Antibody Fv substitutions against a bacterial J domain-containing protein

The binder covers a largely helical face of its target, a J domain-containing protein from a Gammaproteobacteria bacterium. This face has a hydrophobic patch bordered by lysines and arginines, with a loop alongside. Nothing here is measured in a lab: the structures are predicted, and every outcome is judged from the computed interface.

Target sequence: MMNLTQCYKILDIKGNEDLSKIKRAFIKVALKHHPDKTSNDLDSNQRFIEAREAYDNIMKFKKLTG

Starting antibody Fv: VH: QVQLVQSGAEVKKPGASVKVSCKASGYTSADAYTHWVRQAPGQGLEWMGWINPKSGETNYAQKFQGRVTMTRDTSISTAYMELSRLRSDDTAVYYCARALGFDGDFLKLIPEYWGQGTLVTVSS VL: DIQMTQSPSSLSASVGDRVTITCRASQSIDSDLNWYQQKPGKAPKLLIYAADSPYSGVPSRFSGSGSGTDFTLTISSLQPEDFATYYCQQFESEPITFGQGTKVEIK

The predicted pose of the binder on its target:
Amino acid sequence: MMNLTQCYKILDIKGNEDLSKIKRAFIKVALKHHPDKTSNDLDSNQRFIEAREAYDNIMKFKKLTG
Amino acid sequence: QVQLVQSGAEVKKPGASVKVSCKASGYTSADAYTHWVRQAPGQGLEWMGWINPKSGETNYAQKFQGRVTMTRDTSISTAYMELSRLRSDDTAVYYCARALGFDGDFLKLIPEYWGQGTLVTVSS
Amino acid sequence: DIQMTQSPSSLSASVGDRVTITCRASQSIDSDLNWYQQKPGKAPKLLIYAADSPYSGVPSRFSGSGSGTDFTLTISSLQPEDFATYYCQQFESEPITFGQGTKVEIK
Repeated sequence: MMNLTQCYKILDIKGNEDLSKIKRAFIKVALKHHPDKTSNDLDSNQRFIEAREAYDNIMKFKKLTG
Repeated sequence: QVQLVQSGAEVKKPGASVKVSCKASGYTSADAYTHWVRQAPGQGLEWMGWINPKSGETNYAQKFQGRVTMTRDTSISTAYMELSRLRSDDTAVYYCARALGFDGDFLKLIPEYWGQGTLVTVSS
Repeated sequence: DIQMTQSPSSLSASVGDRVTITCRASQSIDSDLNWYQQKPGKAPKLLIYAADSPYSGVPSRFSGSGSGTDFTLTISSLQPEDFATYYCQQFESEPITFGQGTKVEIK
């Protein structure tokens, strides 16, 4: 669904970061937009879901090309 | 603003059970995992387990398997930890802590918000 | 289980000192390590997540570094409110485990 360029934008990263920085970027988005913090706001819930997908896709790519 | 408020201090005799509650105040979701961590006087932090409040699934530290039961009541945003067959070395402050994440998600393993702690004293 | 070993167990320092605390994992945990601060009678507070990322509201004098098995928490200029016990905690795998703690005392 999402290409890697979209995934990098969602996490506010460039794509050349090491794996730990990518994980930290995801944690930062999650700590901001998790439903527990946003009164279950639908826009924030979607951002959390997208961030999780973006992270998973980036990690799959990095493992395959690693 | 989310706060975790725990039930008050307890004094128990050996062989008894204790049930500590942990209520989230403010906004909260059904997805946040609750960890239980204890700290004996002058000692470090010891993980006891977690409960997924959405599914009720639990994972207990091996040391407490068979003595601990973690439950929740989502209608009042409250998690519970019950420890049975108490011994004097179970004397500790018991903390609840919430971690944000889903199943299969490493976020569930990052305790973020902590309750104030509940002192449980076990003495003859 | 992944064992976390902190050094030192305690230290005495003066206001303004640079303080360094280390944490060693019994196996690689990549950067899946948190640091907590605990003051007497209080619950732990998340200080640093994922080895080097400060949690919201944490003063810039706190920094974390490391990956794999060796990790460091640094307080660049110790303040009176920093006298506390510090714990590392890994989240690479279950069960999560804590280091035994490092008590930082005023001298």

Binder residues are marked HC (heavy chain) or LC (light chain), and unmarked residues belong to the target. Numbering runs sequentially along each chain and follows no antibody scheme. Each trial modifies the template, meaning the best design so far.

Trial 1 is LC S53G, at a CDR-L2 serine that lies against target Arg24 and hydrogen bonds to it. Relative to the template, the substitution makes the predicted interaction stronger, and it is kept. Glycine only grazes Arg24, but LC Tyr49 now reaches Lys28 and LC Phe91 reaches Ile27. Removing the side chain may let the light chain settle better against the helix.

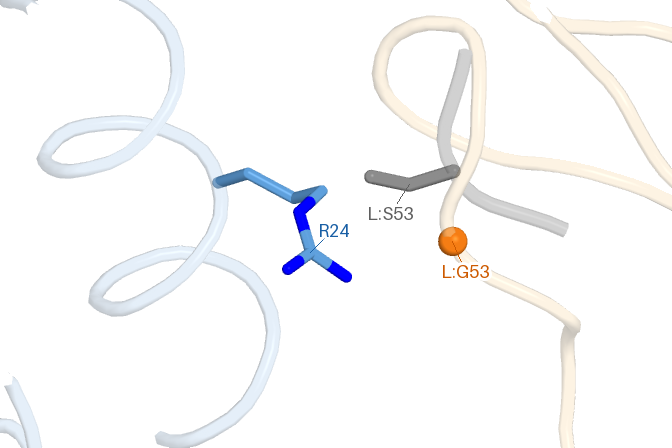
LC S53G beside target Arg24, with the old side chain in gray, the new residue in orange and the target in blue. Here and below, any dashes link polar atoms that lie close in one sampled model; the text counts only contacts that most of the models share.

Trial 2, HC E112V, replaces a CDR-H3 glutamate that forms a salt bridge with Lys37. It is likely an improvement and is carried forward. Valine meets Leu31, while HC Gln1 and HC Val2 gain backbone hydrogen bonds to Lys37 and Asp36. These gains apparently outweigh the lost charge pair.

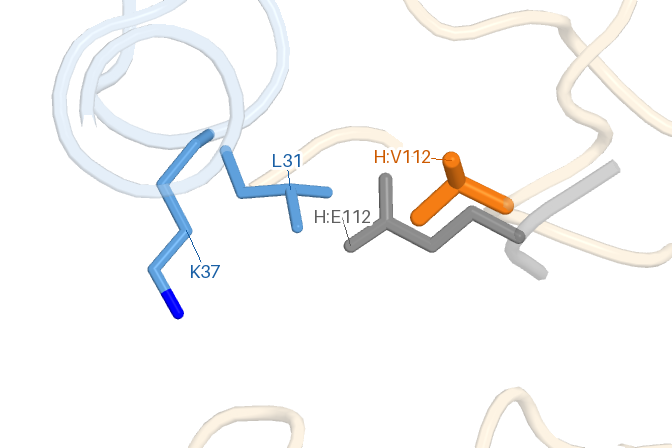
HC E112V with target Leu31 and Lys37.

Trial 3 is HC F102Y + HC I110V, at residues touching Arg52 and Ile27 respectively. The variant is predicted to underperform the template and is dropped. Tyrosine rests against Phe48, and the shorter valine has no steady contact. Lost cover of Ile27 is a plausible cost, though neither substitution is tested alone.

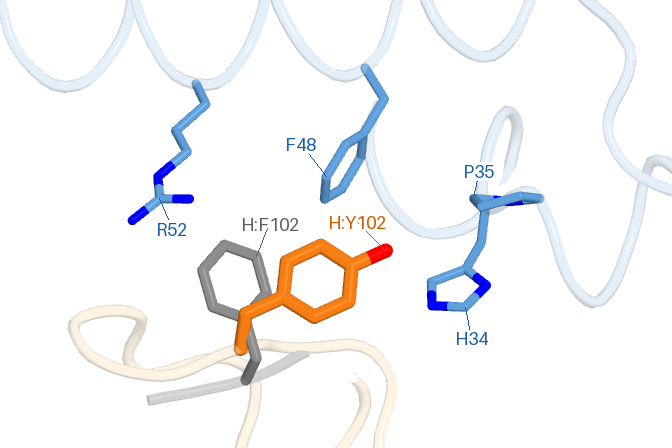
HC F102Y with target His34, Pro35, Phe48 and Arg52.

Trial 4 is LC Y49Q + LC F91Y. The framework tyrosine spans Ile27, Lys28 and Leu31, and the CDR-L3 phenylalanine touches Ile27. Grafting the pair onto the template greatly loosens its predicted grip, so the template stands. Glutamine retains Ile27 and Leu31 but misses Lys28, while LC Tyr91 still meets Ile27. Losing a broad aromatic face may be responsible, but the effects cannot be separated.

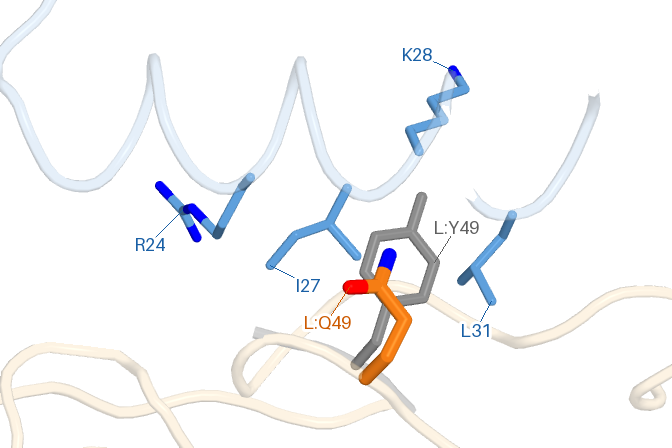
LC Y49Q with target Arg24, Ile27, Lys28 and Leu31.

Trial 5, HC D105S, changes an aspartate paired with Arg52. Predicted engagement of the target stays about the same, and the substitution is not kept. Serine finds no steady partner, suggesting that the salt bridge contributes little, as is common near solvent.

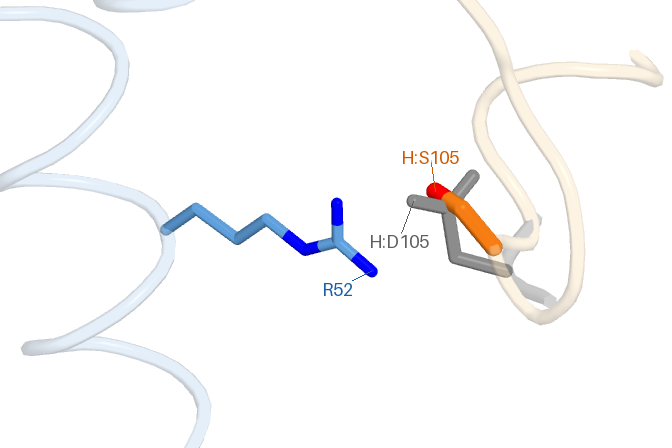
HC D105S with target Arg52.

Trial 6 is HC L100R + LC D52S. The leucine contacts Ala30, Leu31 and His34, and the aspartate pairs with Lys21 and Arg24. The modeled complex suggests tighter binding, and both substitutions enter the template. Arginine keeps a backbone hydrogen bond to His34, bonds to the His33 backbone and lies along His34, Pro35 and Phe48. Serine hydrogen bonds to Arg24. Arginine's long stem and polar tip may suit the target loop, although either substitution could supply the gain.

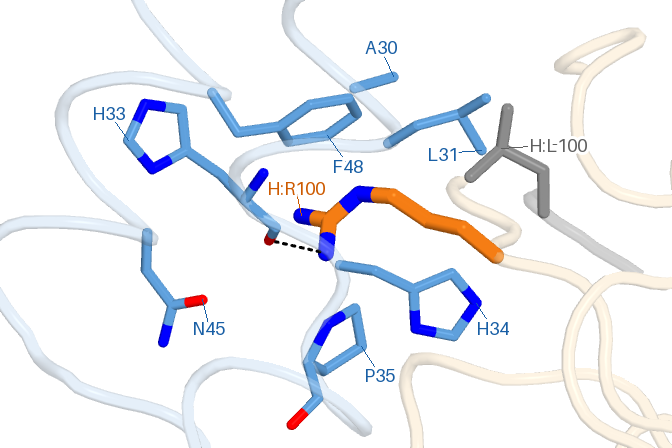
HC L100R with target Ala30, Leu31, His33, His34, Pro35 and Phe48.

Trial 7, LC G53D, replaces the glycine that skims Arg24. Relative to the template, the predicted interaction is weaker, so glycine stays. Aspartate forms a salt bridge with Arg24, but LC Tyr49 loses its contact with that arginine. Since serine also trails glycine, a side chain here may interfere with the neighboring fit.

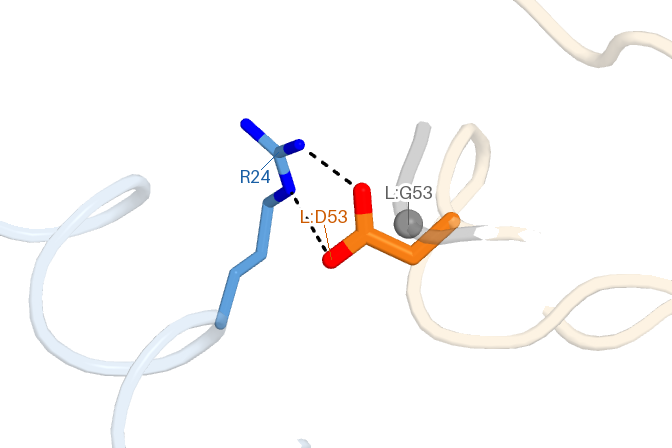
LC G53D with target Arg24.

Trial 8 is HC G104Y, at a CDR-H3 glycine with no steady target contact. It is likely a setback and is dropped. Tyrosine reaches Phe26, Arg52 and Tyr55 and hydrogen bonds to Asp56, but Asp36 loses its salt bridge with HC Arg98 and its backbone bond with HC Val2. The new contacts seem to come at the expense of the hold on the loop.

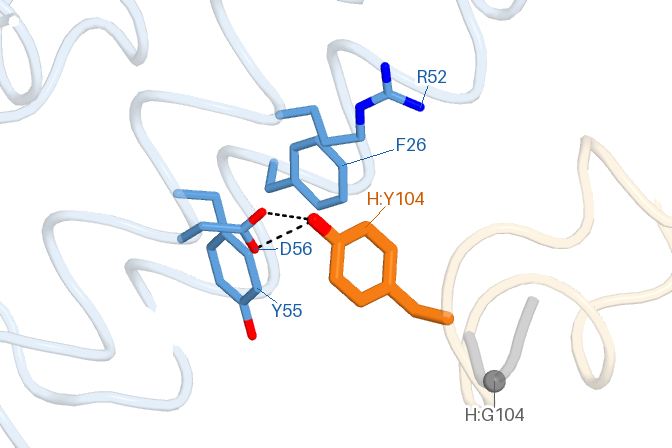
HC G104Y with target Phe26, Arg52, Tyr55 and Asp56, the old binder overlaid on the new pose.

Trial 9, LC Y49W, changes the tyrosine now lying across Arg24, Ile27, Lys28 and Leu31. The variant is predicted to fall far short of the template and is discarded. Tryptophan touches the same residues, but LC Ala50 loses its backbone hydrogen bond to Arg24. The larger ring may crowd its neighbor, though the contacts hardly explain so large a drop.

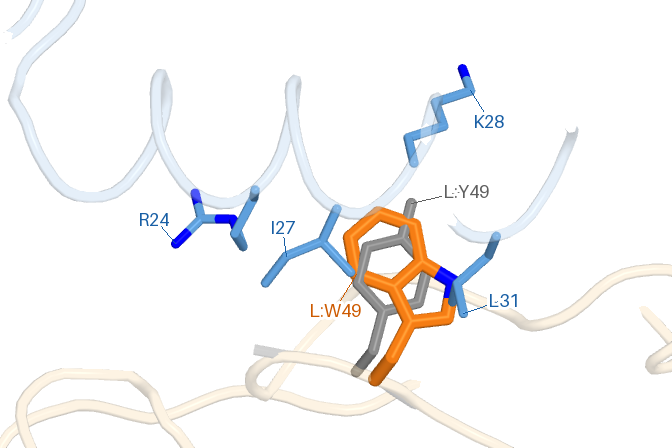
LC Y49W with target Arg24, Ile27, Lys28 and Leu31.

Trial 10 is HC Y27P, at a CDR-H1 tyrosine resting against Ser39. Grafting it onto the template leaves the predicted grip essentially unchanged, and tyrosine stays. Proline also touches Ser39, while HC Tyr113 loses Lys37. This edge contact apparently needs no aromatic ring.

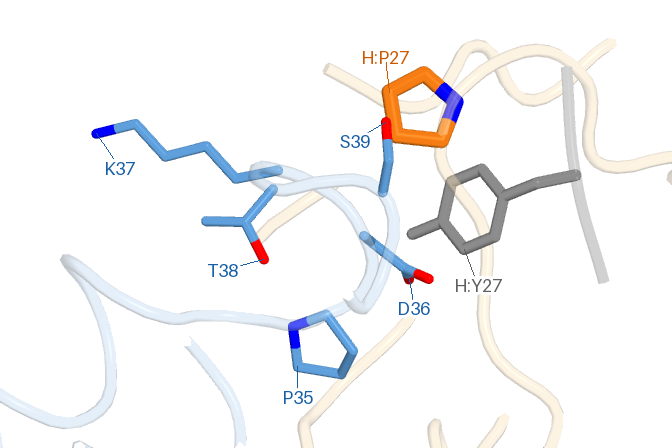
HC Y27P with target Pro35 through Ser39, the old binder overlaid on the new pose.

Trial 11, HC T28S, alters a threonine that just brushes Asn40. Predicted engagement holds roughly level, and the template is retained. Serine makes no steady contact, so there was probably little to lose here.

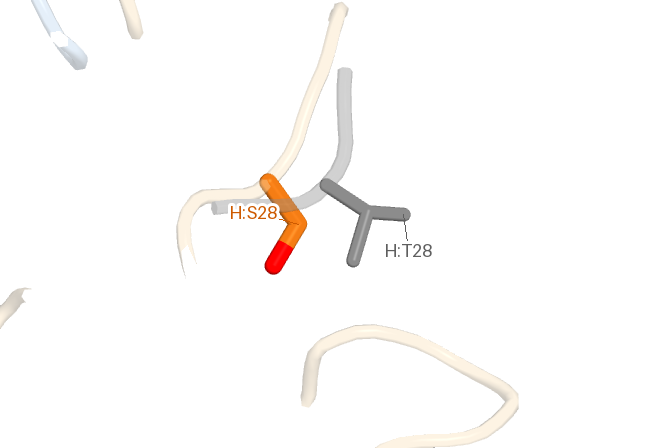
HC T28S, with no target residue near enough to draw.

Trial 12 is LC S56R, at a CDR-L2 serine in marginal contact with Lys37. The modeled complex suggests much looser binding, and serine stays. Arginine only grazes Leu31, and HC Tyr113 loses Lys37. That loss is tolerated in trial 10, so added bulk or positive charge near the lysine is a likelier cause.

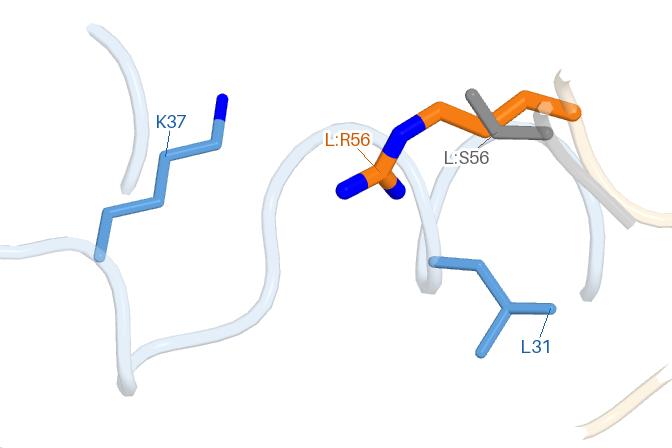
LC S56R with target Leu31 and Lys37.

Trial 13 is HC D103E + HC G104Y. The aspartate skims Arg52, and the glycine has no steady partner. The predicted interaction is neither clearly stronger nor weaker than the template's, and the pair is not kept. The pose shifts, with glutamate hydrogen bonding to His34 and touching Phe48 and Arg52, while tyrosine repeats its trial 8 contacts. Glutamate appears to offset the cost of tyrosine, perhaps by providing another hold on the loop.

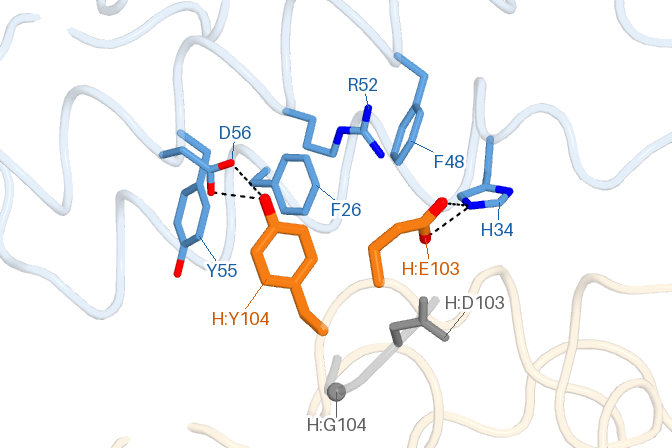
HC D103E + HC G104Y with target Phe26, His34, Phe48, Arg52, Tyr55 and Asp56, the old binder overlaid on the new pose.

Trial 14, LC Y49I, replaces the tyrosine covering Arg24, Ile27, Lys28 and Leu31. It is likely a major setback and is dropped. Isoleucine retains only Ile27 and Leu31. As with glutamine, the smaller side chain seems unable to span this stretch of helix.

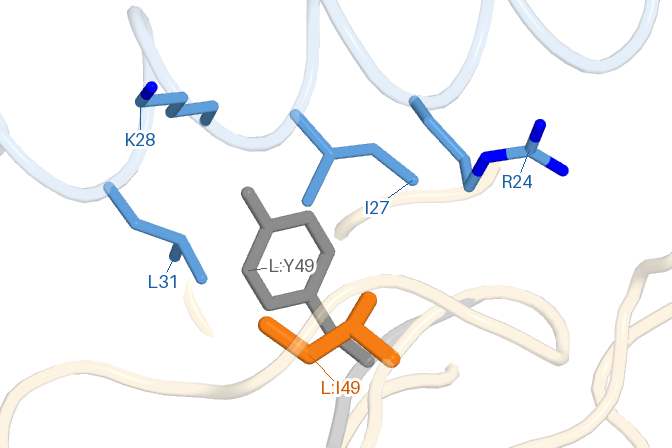
LC Y49I with target Arg24, Ile27, Lys28 and Leu31.

Trial 15 is HC G104Y + LC Y55E, changing the glycine without steady contacts and a tyrosine that leans on Leu31. The variant is predicted to underperform the template by a wide margin and is discarded. HC Tyr104 makes much the same contacts as before, glutamate scarcely reaches Leu31, and the heavy chain loses bonds to His33 and Asp36. The drop exceeds that for HC G104Y alone, suggesting a further cost to placing a charge beside the leucine in place of a ring.

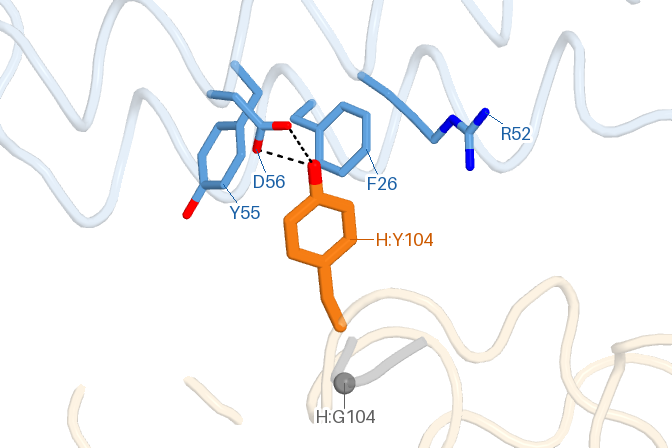
HC G104Y with target Phe26, Arg52, Tyr55 and Asp56, the old binder overlaid on the new pose.

Trial 16, LC A50D, changes an alanine that touches Arg24 and hydrogen bonds to it through the backbone. Grafting it onto the template loosens the predicted grip, so alanine stays. Aspartate forms salt bridges with Lys23 and Arg24 and presses against Ile27, which LC Phe91 no longer touches. A carboxylate against that hydrophobic residue may cost more than the charge pairs return.

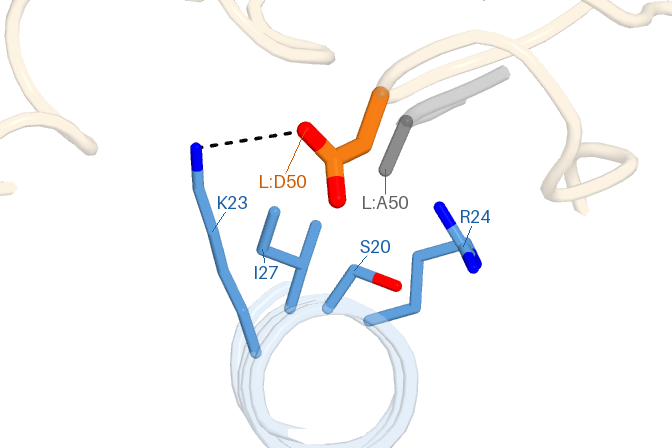
LC A50D with target Ser20, Lys23, Arg24 and Ile27.

The best design is the one from trial 6, carrying HC L100R + HC E112V + LC D52S + LC S53G. It is predicted to be far better than the start, with moderate confidence in the modeled interface.

Final sequence: VH: QVQLVQSGAEVKKPGASVKVSCKASGYTSADAYTHWVRQAPGQGLEWMGWINPKSGETNYAQKFQGRVTMTRDTSISTAYMELSRLRSDDTAVYYCARARGFDGDFLKLIPVYWGQGTLVTVSS VL: DIQMTQSPSSLSASVGDRVTITCRASQSIDSDLNWYQQKPGKAPKLLIYAASGPYSGVPSRFSGSGSGTDFTLTISSLQPEDFATYYCQQFESEPITFGQGTKVEIK

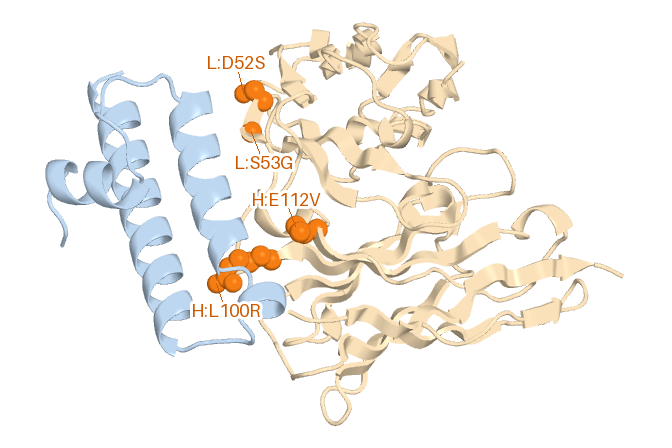
The final complex, with the target in pale blue, the binder in pale orange and side chains that differ from the start as orange spheres.

The predictions favor aromatic and aliphatic cover for the target's hydrophobic patch of Phe26, Ile27, Leu31 and Phe48. HC Phe102, HC Phe106, HC Leu107 and HC Ile110 supply it together with LC Tyr49, LC Tyr55 and LC Phe91. The clearest preference is for LC Tyr49, where every variant with a larger or smaller replacement fares far worse. At the target loop, the favored arrangement has HC Arg98 and the HC Val2 backbone holding Asp36, a small hydrophobic residue at HC 112, and arginine at HC 100, the last tested only alongside LC D52S. Near the basic rim, LC Asp32 pairs with Lys23, while small residues at LC 50, LC 52 and LC 53 suit Arg24.

The predictions argue against adding aspartate at LC 50 or LC 53 just to gain salt bridges, against arginine at LC 56, and against tyrosine alone at HC 104. HC 27, HC 28 and HC 105 tolerate the substitutions tried without gaining from them. On this surface, new contacts appear to be worth little when they disturb the hydrophobic cover or the hold on the loop.